# Mutating an antibody Fv against endoribonuclease YbeY

The target was endoribonuclease YbeY from an Actinomycetes bacterium: MTIEITNKSGELVPTESVRTLLQNSLTELKLNPECEVNLVFVDIDEMTELHIKWMDEGGPTDVLSFPMDTPADESEAVTLGDIVISPVVAAQQAATAGHSTDHEIFILAAHGLLHILGYDHANASDEKVMFAMQEELVKKYEATA

The starting Fv, numbered sequentially along its heavy (H:) and light (L:) chains, was: VH: QVQLVQSGAEVKKPGSSVKVSCKASGGSIKYYYTSWVRQAPGQGLEWMGWIFLLTGRTNYAQKFQGRVIITADESSNTAYMELNSLKSEDTAVYYCAKAGDLEFSPYHTSTSIDFDIWGQGTMVTVSS VL: DIVLTQTPLSLPVSLGDQASISCRSSQSLLDRYGNNLLHWYLQKPGQSPKLLIYKASNRYSGVPDRFSGSGSGTDFTLKISRVEAEDLGVYFCSQDLSGLIITFGAGTKLELK

Backbone model:
């Protein structure tokens, strides 16, 4: 499996939906399907400790990305990196945003993938591009689920 | 500040295995990369691999692939390196080392492996 | 693997001299964020290595300002403006660019003439 998902959170999570979202996302982004991505669902205590460590950095996201490698071209298969999500935090954000927890988790997974690929939102132009890509990946997945 | 204290020196026979421990204090090993680096007598430094316990990922130098196993135990705050099928050229001082703190921002994540804290080293002698 | 070539391998000095150590990489160490992933360590006799400089030019906490790092891409330099007795030992460079796979230079021994 090129998409490994580990649930250490103690919560029910849409593991297979997230796997399919990430697999589809690799295809949409024109990456070798043998590229590896790991995603770990963590409990609230782990995410809280991480959140505290980074408060000085201008506010953390509720998804963390740990990039490893970037393929030289579409034919190269590499380990892209790891994504860490708290489903409890996702549920809180989903409630505030007015959508389902699963939808929020899909958003966070797509966001994490784009981050490990080097997309960011350091300025308004880059932010628009990254969030548009994020939205399109989730939309396409949900249209076919 | 993080401190790393390693297990004591070992004398091993060829073909056996060794497991060296690296106990951390002053911070959780879950939140940084822990590497193992060795130095044969009179030689340079040789990276063996790392573990990032938060994600459960390990990464090994190609030279040691299949012979080295790096693990960590959150409850004891201890990392381990096991080297199998020992040969005389494995005689070295083995160090554990911590990568510097991760850099995070809401706009991007940057990771680098600069070894800011090192254990005291563990001498492993492989002789018949 | 990315190869780091250090020169010289041995650098005899007198105390108070300026010293300059080179590390050359087989490929660029510049990451997608503009950081050069090249780090410098000092190992004094009988001791563990200690970090001096990270990301080519940033002095680690507690490192005296007589140490400076410079360079970009493939060519990097560590300079010591006035060598002191405590600076003697072996200097290593390292990199971690591709896949977070670490390699070291062979080391440069800074020793008294």
């Amino acid at each position: 499996m090129t998409i490994e998902i580990t649930n250490k959170s103690g919560e029910l999570v849409p593991t297979e939906s997230v796997r399919t979202l990430l697999q589809n996302s690799l295809t949409e982004l024109k990456l070798n399907p043998e590229c590896e991505v790991n995603l770990v669902f963590v409990d609230i205590d782990e995410m809280t400790e991480l959140h505290i460590k980074w408060m000085d950095e201008g506010g953390p996201t509720d998804v963390l990305s740990f990039p490893m490698d970037t393929p030289a071209d579409e034919s190269e298969a590499v380990t892209l990196g790891d994504i860490v999500i708290s489903p409890v935090v996702a549920a809180q954000q989903a409630a505030t945003a007015g959508h389902s927890t699963d939808h929020e988790i899909f958003i966070l997974a797509a966001h994490g993938l784009l981050h490990i690929l080097g997309y960011d939102h350091a300025n308004a132009s880059d932010e628009k591009v990254m969030f548009a890509m994020q939205e399109e990946l989730v939309k396409k997945y949900e249209a076919t689920a | 500040q993080v401190q790393l204290v390693q297990s004591g020196a070992e004398v091993k026979k060829p073909g056996s295995s060794v497991k060296v421990s690296c106990k951390a204090s002053g911070g959780s090993i879950k939140y940084y990369y822990t590497s193992w680096v060795r130095q044969a007598p009179g030689q340079g430094l040789e990276w063996m691999g790392w573990i990032f316990l938060l994600t459960g990922r390990t990464n090994y130098a190609q030279k040691f692939q299949g012979r080295v196993i790096i693990t960590a135990d959150e409850s004891s705050n201890t990392a381990y390196m096991e080297l199998n099928s020992l040969k005389s050229e494995d005689t070295a001082v083995y160090y554990c080392a911590k990568a510097g703190d991760l850099e995070f921002s809401p706009y991007h994540t940057s990771t680098s492996i600069d070894f800011d804290i090192w254990g005291q080293g563990t001498m492993v002698t492989v002789s018949s | 693997d990315i190869v780091l070539t250090q020169t010289p391998l041995s650098l005899p000095v007198s105390l108070g001299d300026q010293a300059s150590i080179s590390c050359r990489s087989s490929q660029s160490l510049l990451d997608r964020y503009g950081n050069n992933l090249l780090h410098w360590y000092l190992q004094k006799p009988g001791q563990s290595p200690k970090l001096l400089i990270y990301k080519a030019s940033n002095r680690y906490s507690g490192v005296p300002d007589r140490f400076s790092g410079s360079g970009s891409g493939t060519d990097f330099t560590l300079k010591i403006s006035r060598v002191e007795a405590e600076d003697l030992g072996v200097y290593f460079c390292s990199q971690d660019l591709s896949g977070l796979i670490i390699t070291f230079g062979a080391g440069t021994k800074l020793e008294l003439k």

All structures and binding outcomes here came from computed predictions, not measurements.

## Candidate 1: H:P106D and H:H108V

In CDR-H3, H:P106 only grazed target H121, and H:H108 lightly touched H115 and D120 (target residues carry no prefix). In summary, the pair was a predicted improvement and became the reference, the design to beat.

H:V108 packed against S65, P67 and H115, while H:D106 stayed peripheral. Nearby, H:Y107 left A122 and gained M55 and E57. A compact valine may have fitted better than histidine, but losing proline could also have reshaped the loop, so neither mutation earned sole credit.

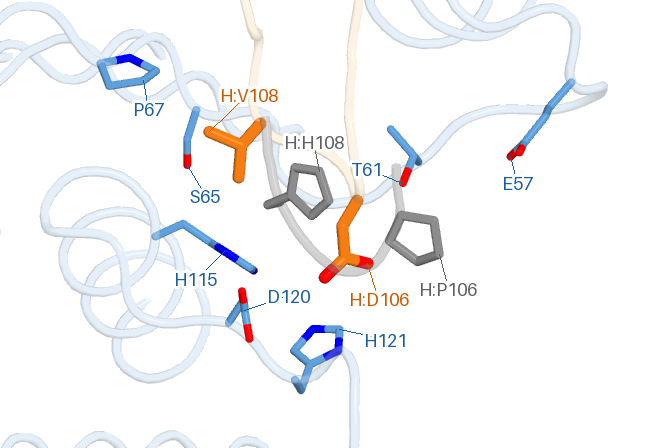
H:P106D and H:H108V near S65, P67, H115 and H121, with old side chains gray, new ones orange and target residues blue. Only one of the repeated predictions is pictured each time, with dashes for its possible hydrogen bonds; a bond that most other predictions lack is treated as absent in the text.

## Candidate 2: H:Y107F

H:Y107 lay against M55, T61 and L64, hydrogen-bonded to E57, and paired its backbone with that of S65. Judged against the reference, phenylalanine left predicted binding about the same and was not kept.

The ring retained M55 and L64, and the backbone bond survived. The hydroxyl's bond to E57 apparently added little.

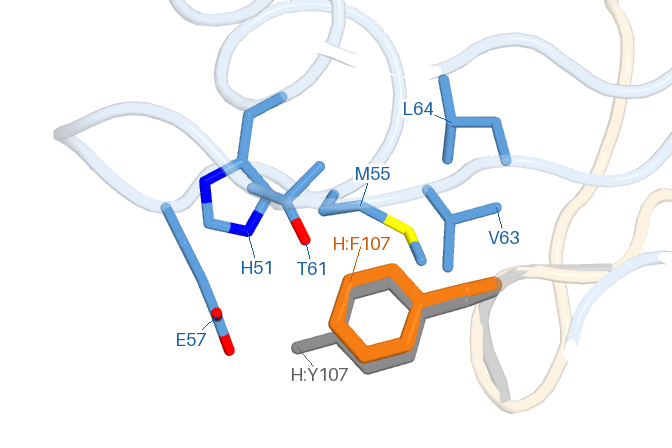
H:Y107F beside M55, E57, T61 and L64.

## Candidate 3: H:R57W and L:Y33E

H:R57, in CDR-H2, formed salt bridges with E36 and D82, hydrogen-bonded to N38, and rested against M68 and T79. L:Y33, in CDR-L1, merely brushed P67. For predicted binding, the pair was strongly detrimental and was dropped.

The variant could not be placed reliably on the target. Replacing a flexible cation with a bulky neutral ring beside acidic residues was a plausible cause, though the glutamate may have contributed.

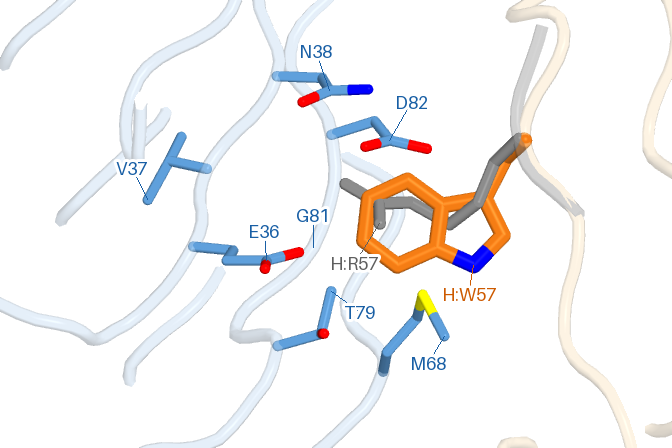
H:R57W, laid onto the reference pose, near E36, N38, M68 and D82.

## Candidate 4: H:T55N and H:V108T

H:T55, in CDR-H2, touched and hydrogen-bonded to D82, while H:V108 sat against S65, P67 and H115. The prediction amounted to a large setback, and the reference stood.

No trustworthy pose emerged. Asparagine might have disturbed the fit at D82, or threonine's hydroxyl might have been unwelcome where valine's methyl had packed.

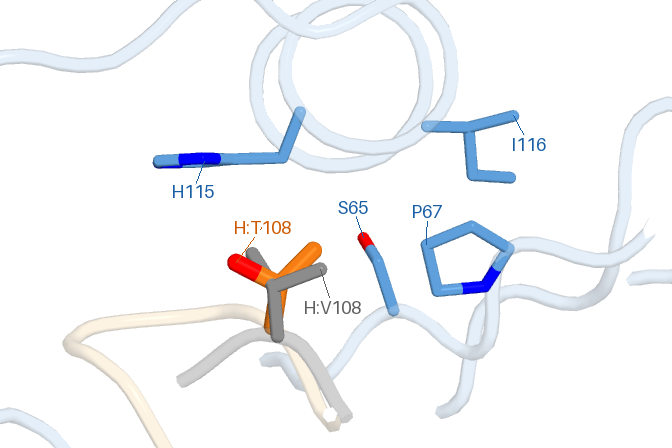
H:V108T with S65, P67, H115 and I116.

## Candidate 5: H:Y31V

In CDR-H1, H:Y31 hydrogen-bonded to E49 and covered the helical residues E49, L50 and W54. Relative to the reference, valine brought no clear change in predicted binding and was not adopted.

H:V31 touched L50 and K53. H:K30 gained a salt bridge with E49, while framework H:E74 approached the like-charged E46. Gains and losses may have cancelled.

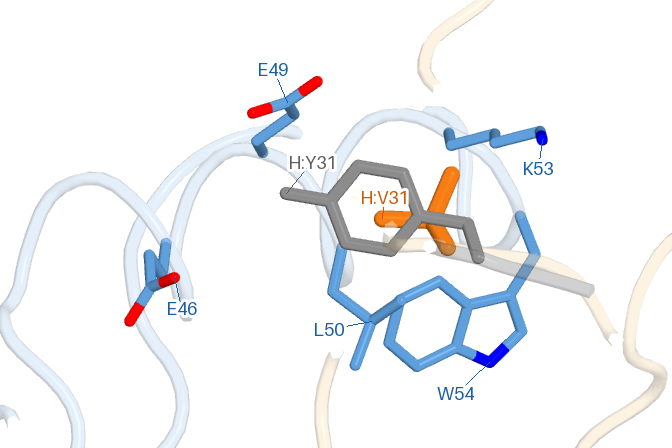
H:Y31V alongside E49, L50, K53 and W54.

## Candidate 6: H:F52Y and H:R57H

In CDR-H2, H:F52 leaned on F66, and H:R57 held its salt bridges to E36 and D82. The combination was predicted to be highly detrimental to binding and was discarded.

Its pose was too uncertain to read. Histidine, shorter than arginine and mostly uncharged, probably could not sustain those bridges, but the tyrosine hydroxyl remained a possible contributor.

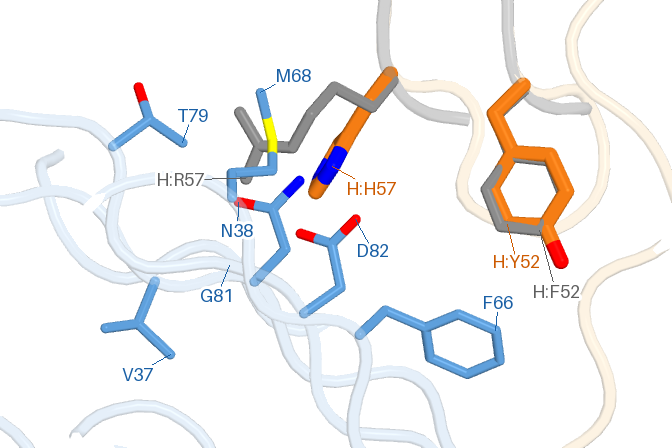
H:F52Y and H:R57H, overlaid on the reference pose, near F66, M68 and D82.

## Candidate 7: H:L102W and L:G99W

H:L102, in CDR-H3, contacted W54, and L:G99, in CDR-L3, shared a backbone-to-backbone hydrogen bond with M68. The computed result was a setback, so neither tryptophan stayed.

H:W102 reached both W54 and F66. L:W99 packed against M68, but its backbone now bonded to D69. The added packing perhaps failed to repay the altered backbone pairing, though the mutations were not tested separately.

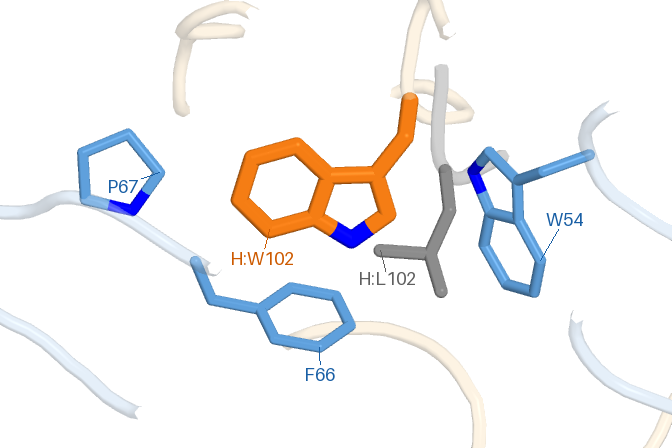
H:L102W next to W54, F66 and P67.

## Candidate 8: H:Y107V and L:L97V

H:Y107 still contacted M55, E57, T61, L64 and S65, whereas L:L97, in CDR-L3, just skimmed M68. Compared with the reference, the pair left expected binding essentially unchanged and was set aside.

H:V107 kept L64 and the backbone bond to S65. L:V97 had no lasting contact, and H:F104 lost M55. As candidate 2 had suggested, tyrosine seemed dispensable at H:107.

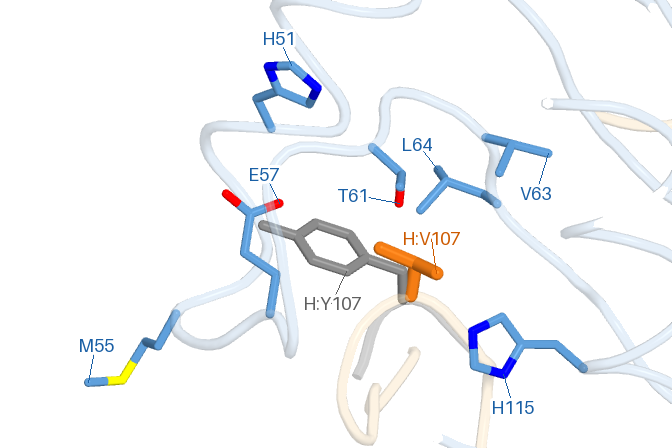
H:Y107V among M55, E57, T61 and L64.

## Candidate 9: H:R57N and L:S98Y

H:R57 bridged to E36 and D82, while L:S98, in CDR-L3, scarcely reached D69. For modelled binding, these mutations were detrimental, and the reference was retained.

H:N57 hydrogen-bonded to D82 but gave up the salt bridges and the contacts with N38, M68 and T79. L:Y98 settled against D69. Losing arginine's charge and reach probably outweighed the new packing.

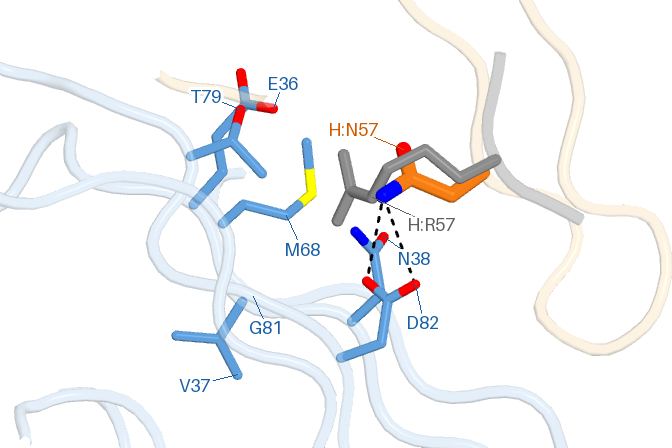
H:R57N with E36, N38, M68 and D82.

## Candidate 10: H:L54F

H:L54, in CDR-H2, nestled against E46, L50 and F66, with its backbone hydrogen-bonded to K8. The verdict was a predicted improvement, and this candidate became the reference.

Phenylalanine preserved those contacts and extended to V84, suggesting that the larger ring filled a mostly hydrophobic patch more fully. Elsewhere, H:T55 gained F66 and H:F104 gained L50, while H:R57 lost its bond to N38.

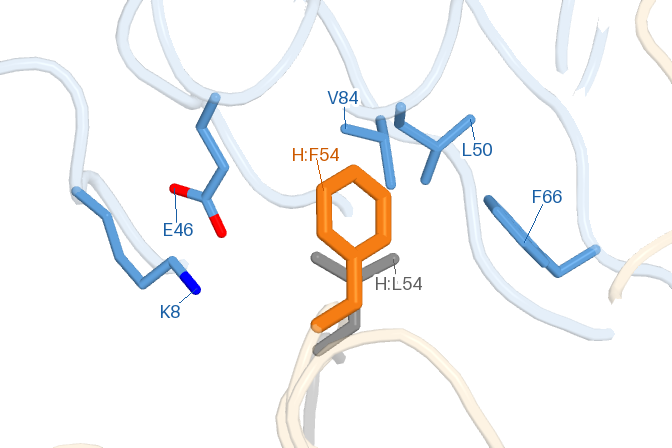
H:L54F amid K8, E46, L50, F66 and V84.

## Candidate 11: H:T55F and L:Y33T

H:T55 now lay against F66 and D82, and L:Y33 had no consistent target contact. Judged against the reference, the pair greatly diminished predicted binding and was rejected.

H:F55 added V40 and V84, but H:F52 and H:F54 both lost F66. H:K30 lost its packing against E46 and approached the like-charged K8. L:T33 stayed unengaged. The new ring may have crowded its neighbours, gaining contacts at their expense.

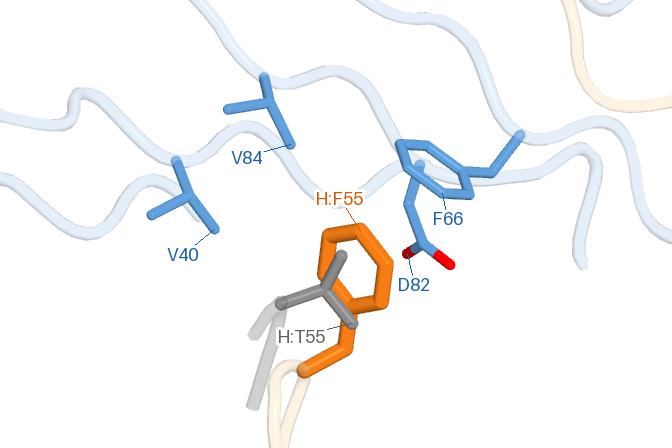
H:T55F beside V40, F66, D82 and V84.

## Candidate 12: H:F54Q and H:T109W

H:F54 covered E46, L50, F66 and V84. H:T109, in CDR-H3, touched F66 and paired its backbone with that of S65. For predicted binding, the changes were severely detrimental, and neither was kept.

No dependable pose was found. Polar glutamine may have suited the hydrophobic patch poorly, and tryptophan may have obstructed the backbone pairing.

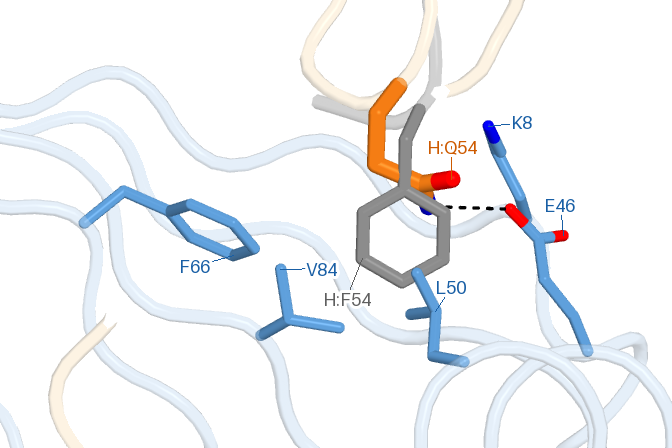
H:F54Q with E46, L50, F66 and V84.

## Candidate 13: H:Y107D and L:Y33F

H:Y107 rested on M55, T61 and L64 and bonded to E57 and S65, while L:Y33 still lacked a steady partner. Overall, this was a predicted improvement, and both mutations entered the reference.

H:D107 kept the S65 backbone bond and exchanged the ring's contacts for hydrogen bonds to H111 and H115. A carboxylate accepts such bonds well, which phenylalanine and valine could not do. L:F33 made no stable contact, so aspartate was the likelier cause, although it was never tested alone.

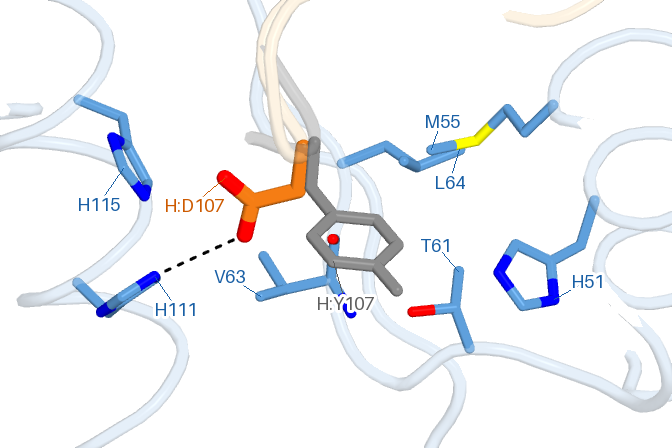
H:Y107D near M55, L64, H111 and H115.

## Candidate 14: H:R57F

By now, H:R57 packed against M68 and D82 and formed a salt bridge with the latter. Set against the reference, phenylalanine sharply reduced predicted binding and was dropped.

The ring touched E4, N38, L39, V40 and D82, but the salt bridge and M68 contact vanished. H:T55 also lost F66 and D82, and L:G99 lost its backbone bond to M68. Broad packing apparently could not replace the charge pair and the arrangement around it.

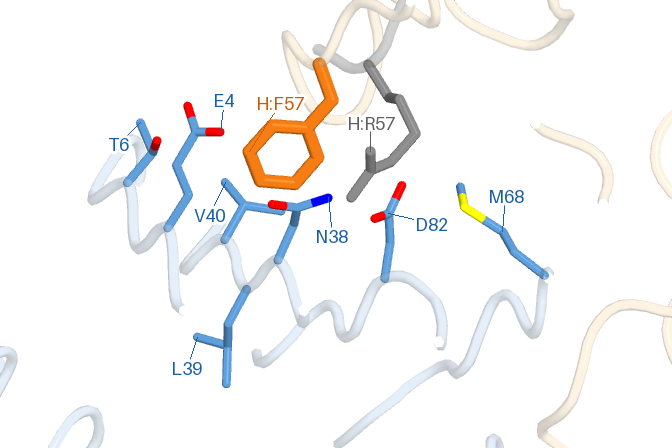
H:R57F among E4, N38, V40, M68 and D82.

## Candidate 15: H:Y32F

H:Y32, in CDR-H1, had no persistent contact with the target. For computed binding, the mutation was neutral, and it was not carried forward.

H:F32 was equally uninvolved, so the missing hydroxyl presumably cost the interface little.

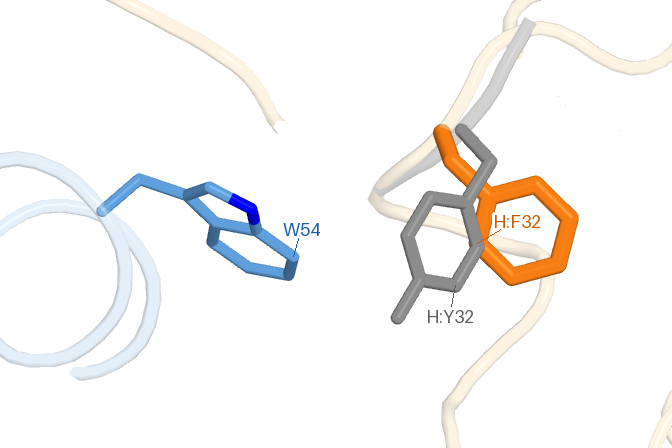
H:Y32F with target W54.

## Candidate 16: H:R57N

Asparagine alone now replaced H:R57, which touched M68 and formed the D82 salt bridge. The predicted outcome was a setback, leaving the reference in place.

H:N57 still touched and hydrogen-bonded to D82, but lost the salt bridge and M68. This supported the reading of candidate 9: a neutral hydrogen bond seemed only a partial substitute for arginine's interactions.

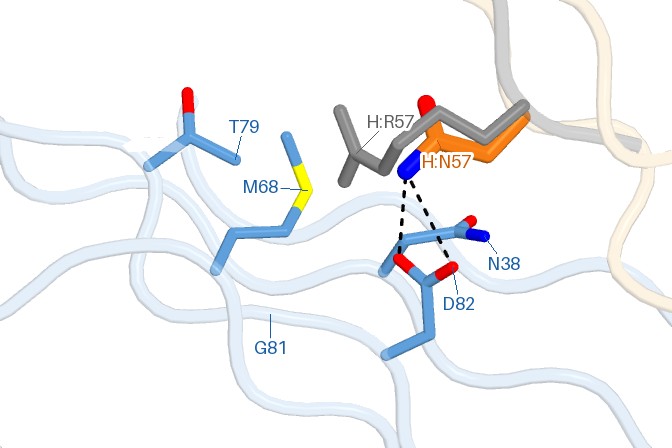
H:R57N near N38, M68, T79 and D82.

## The resulting design

Candidate 13 was the best overall, with predicted binding far better than the start and a confidently modelled interface. It carried H:L54F, H:P106D, H:Y107D, H:H108V and L:Y33F.

Its sequence was: VH: QVQLVQSGAEVKKPGSSVKVSCKASGGSIKYYYTSWVRQAPGQGLEWMGWIFLFTGRTNYAQKFQGRVIITADESSNTAYMELNSLKSEDTAVYYCAKAGDLEFSDDVTSTSIDFDIWGQGTMVTVSS VL: DIVLTQTPLSLPVSLGDQASISCRSSQSLLDRFGNNLLHWYLQKPGQSPKLLIYKASNRYSGVPDRFSGSGSGTDFTLKISRVEAEDLGVYFCSQDLSGLIITFGAGTKLELK

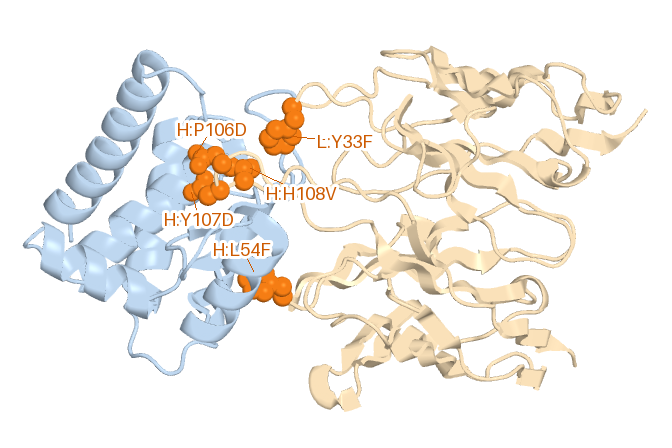
The whole final complex, with the target pale blue, the binder pale orange and side chains that differ from the start as orange spheres.

## What the predictions favored

In CDR-H2, the predictions favored a large hydrophobic ring at H:54 against L50, F66 and V84, a small threonine at H:55, and arginine at H:57 to pair with D82 and cover M68. In CDR-H3, the backbones of H:107 and H:109 held S65. Aspartate at H:107, facing H111 and H115, and compact, nonpolar valine at H:108 were favored, although each arrived with a second mutation.

H:K30 paired with E46, while H:Y31, H:F52, H:L102 and H:F104 covered the hydrophobic surface around L50, W54 and F66. L:R32 and L:G99 bonded to the target's backbone. Valine at H:31 and phenylalanine at H:32 were tolerated without benefit.

The clearest thing to avoid was replacing H:R57. Paired mutations also argued, less directly, against polar side chains at H:54 or H:108, and against bulky rings at H:55, H:109 or L:99, where they risked displacing neighbours or breaking backbone hydrogen bonds.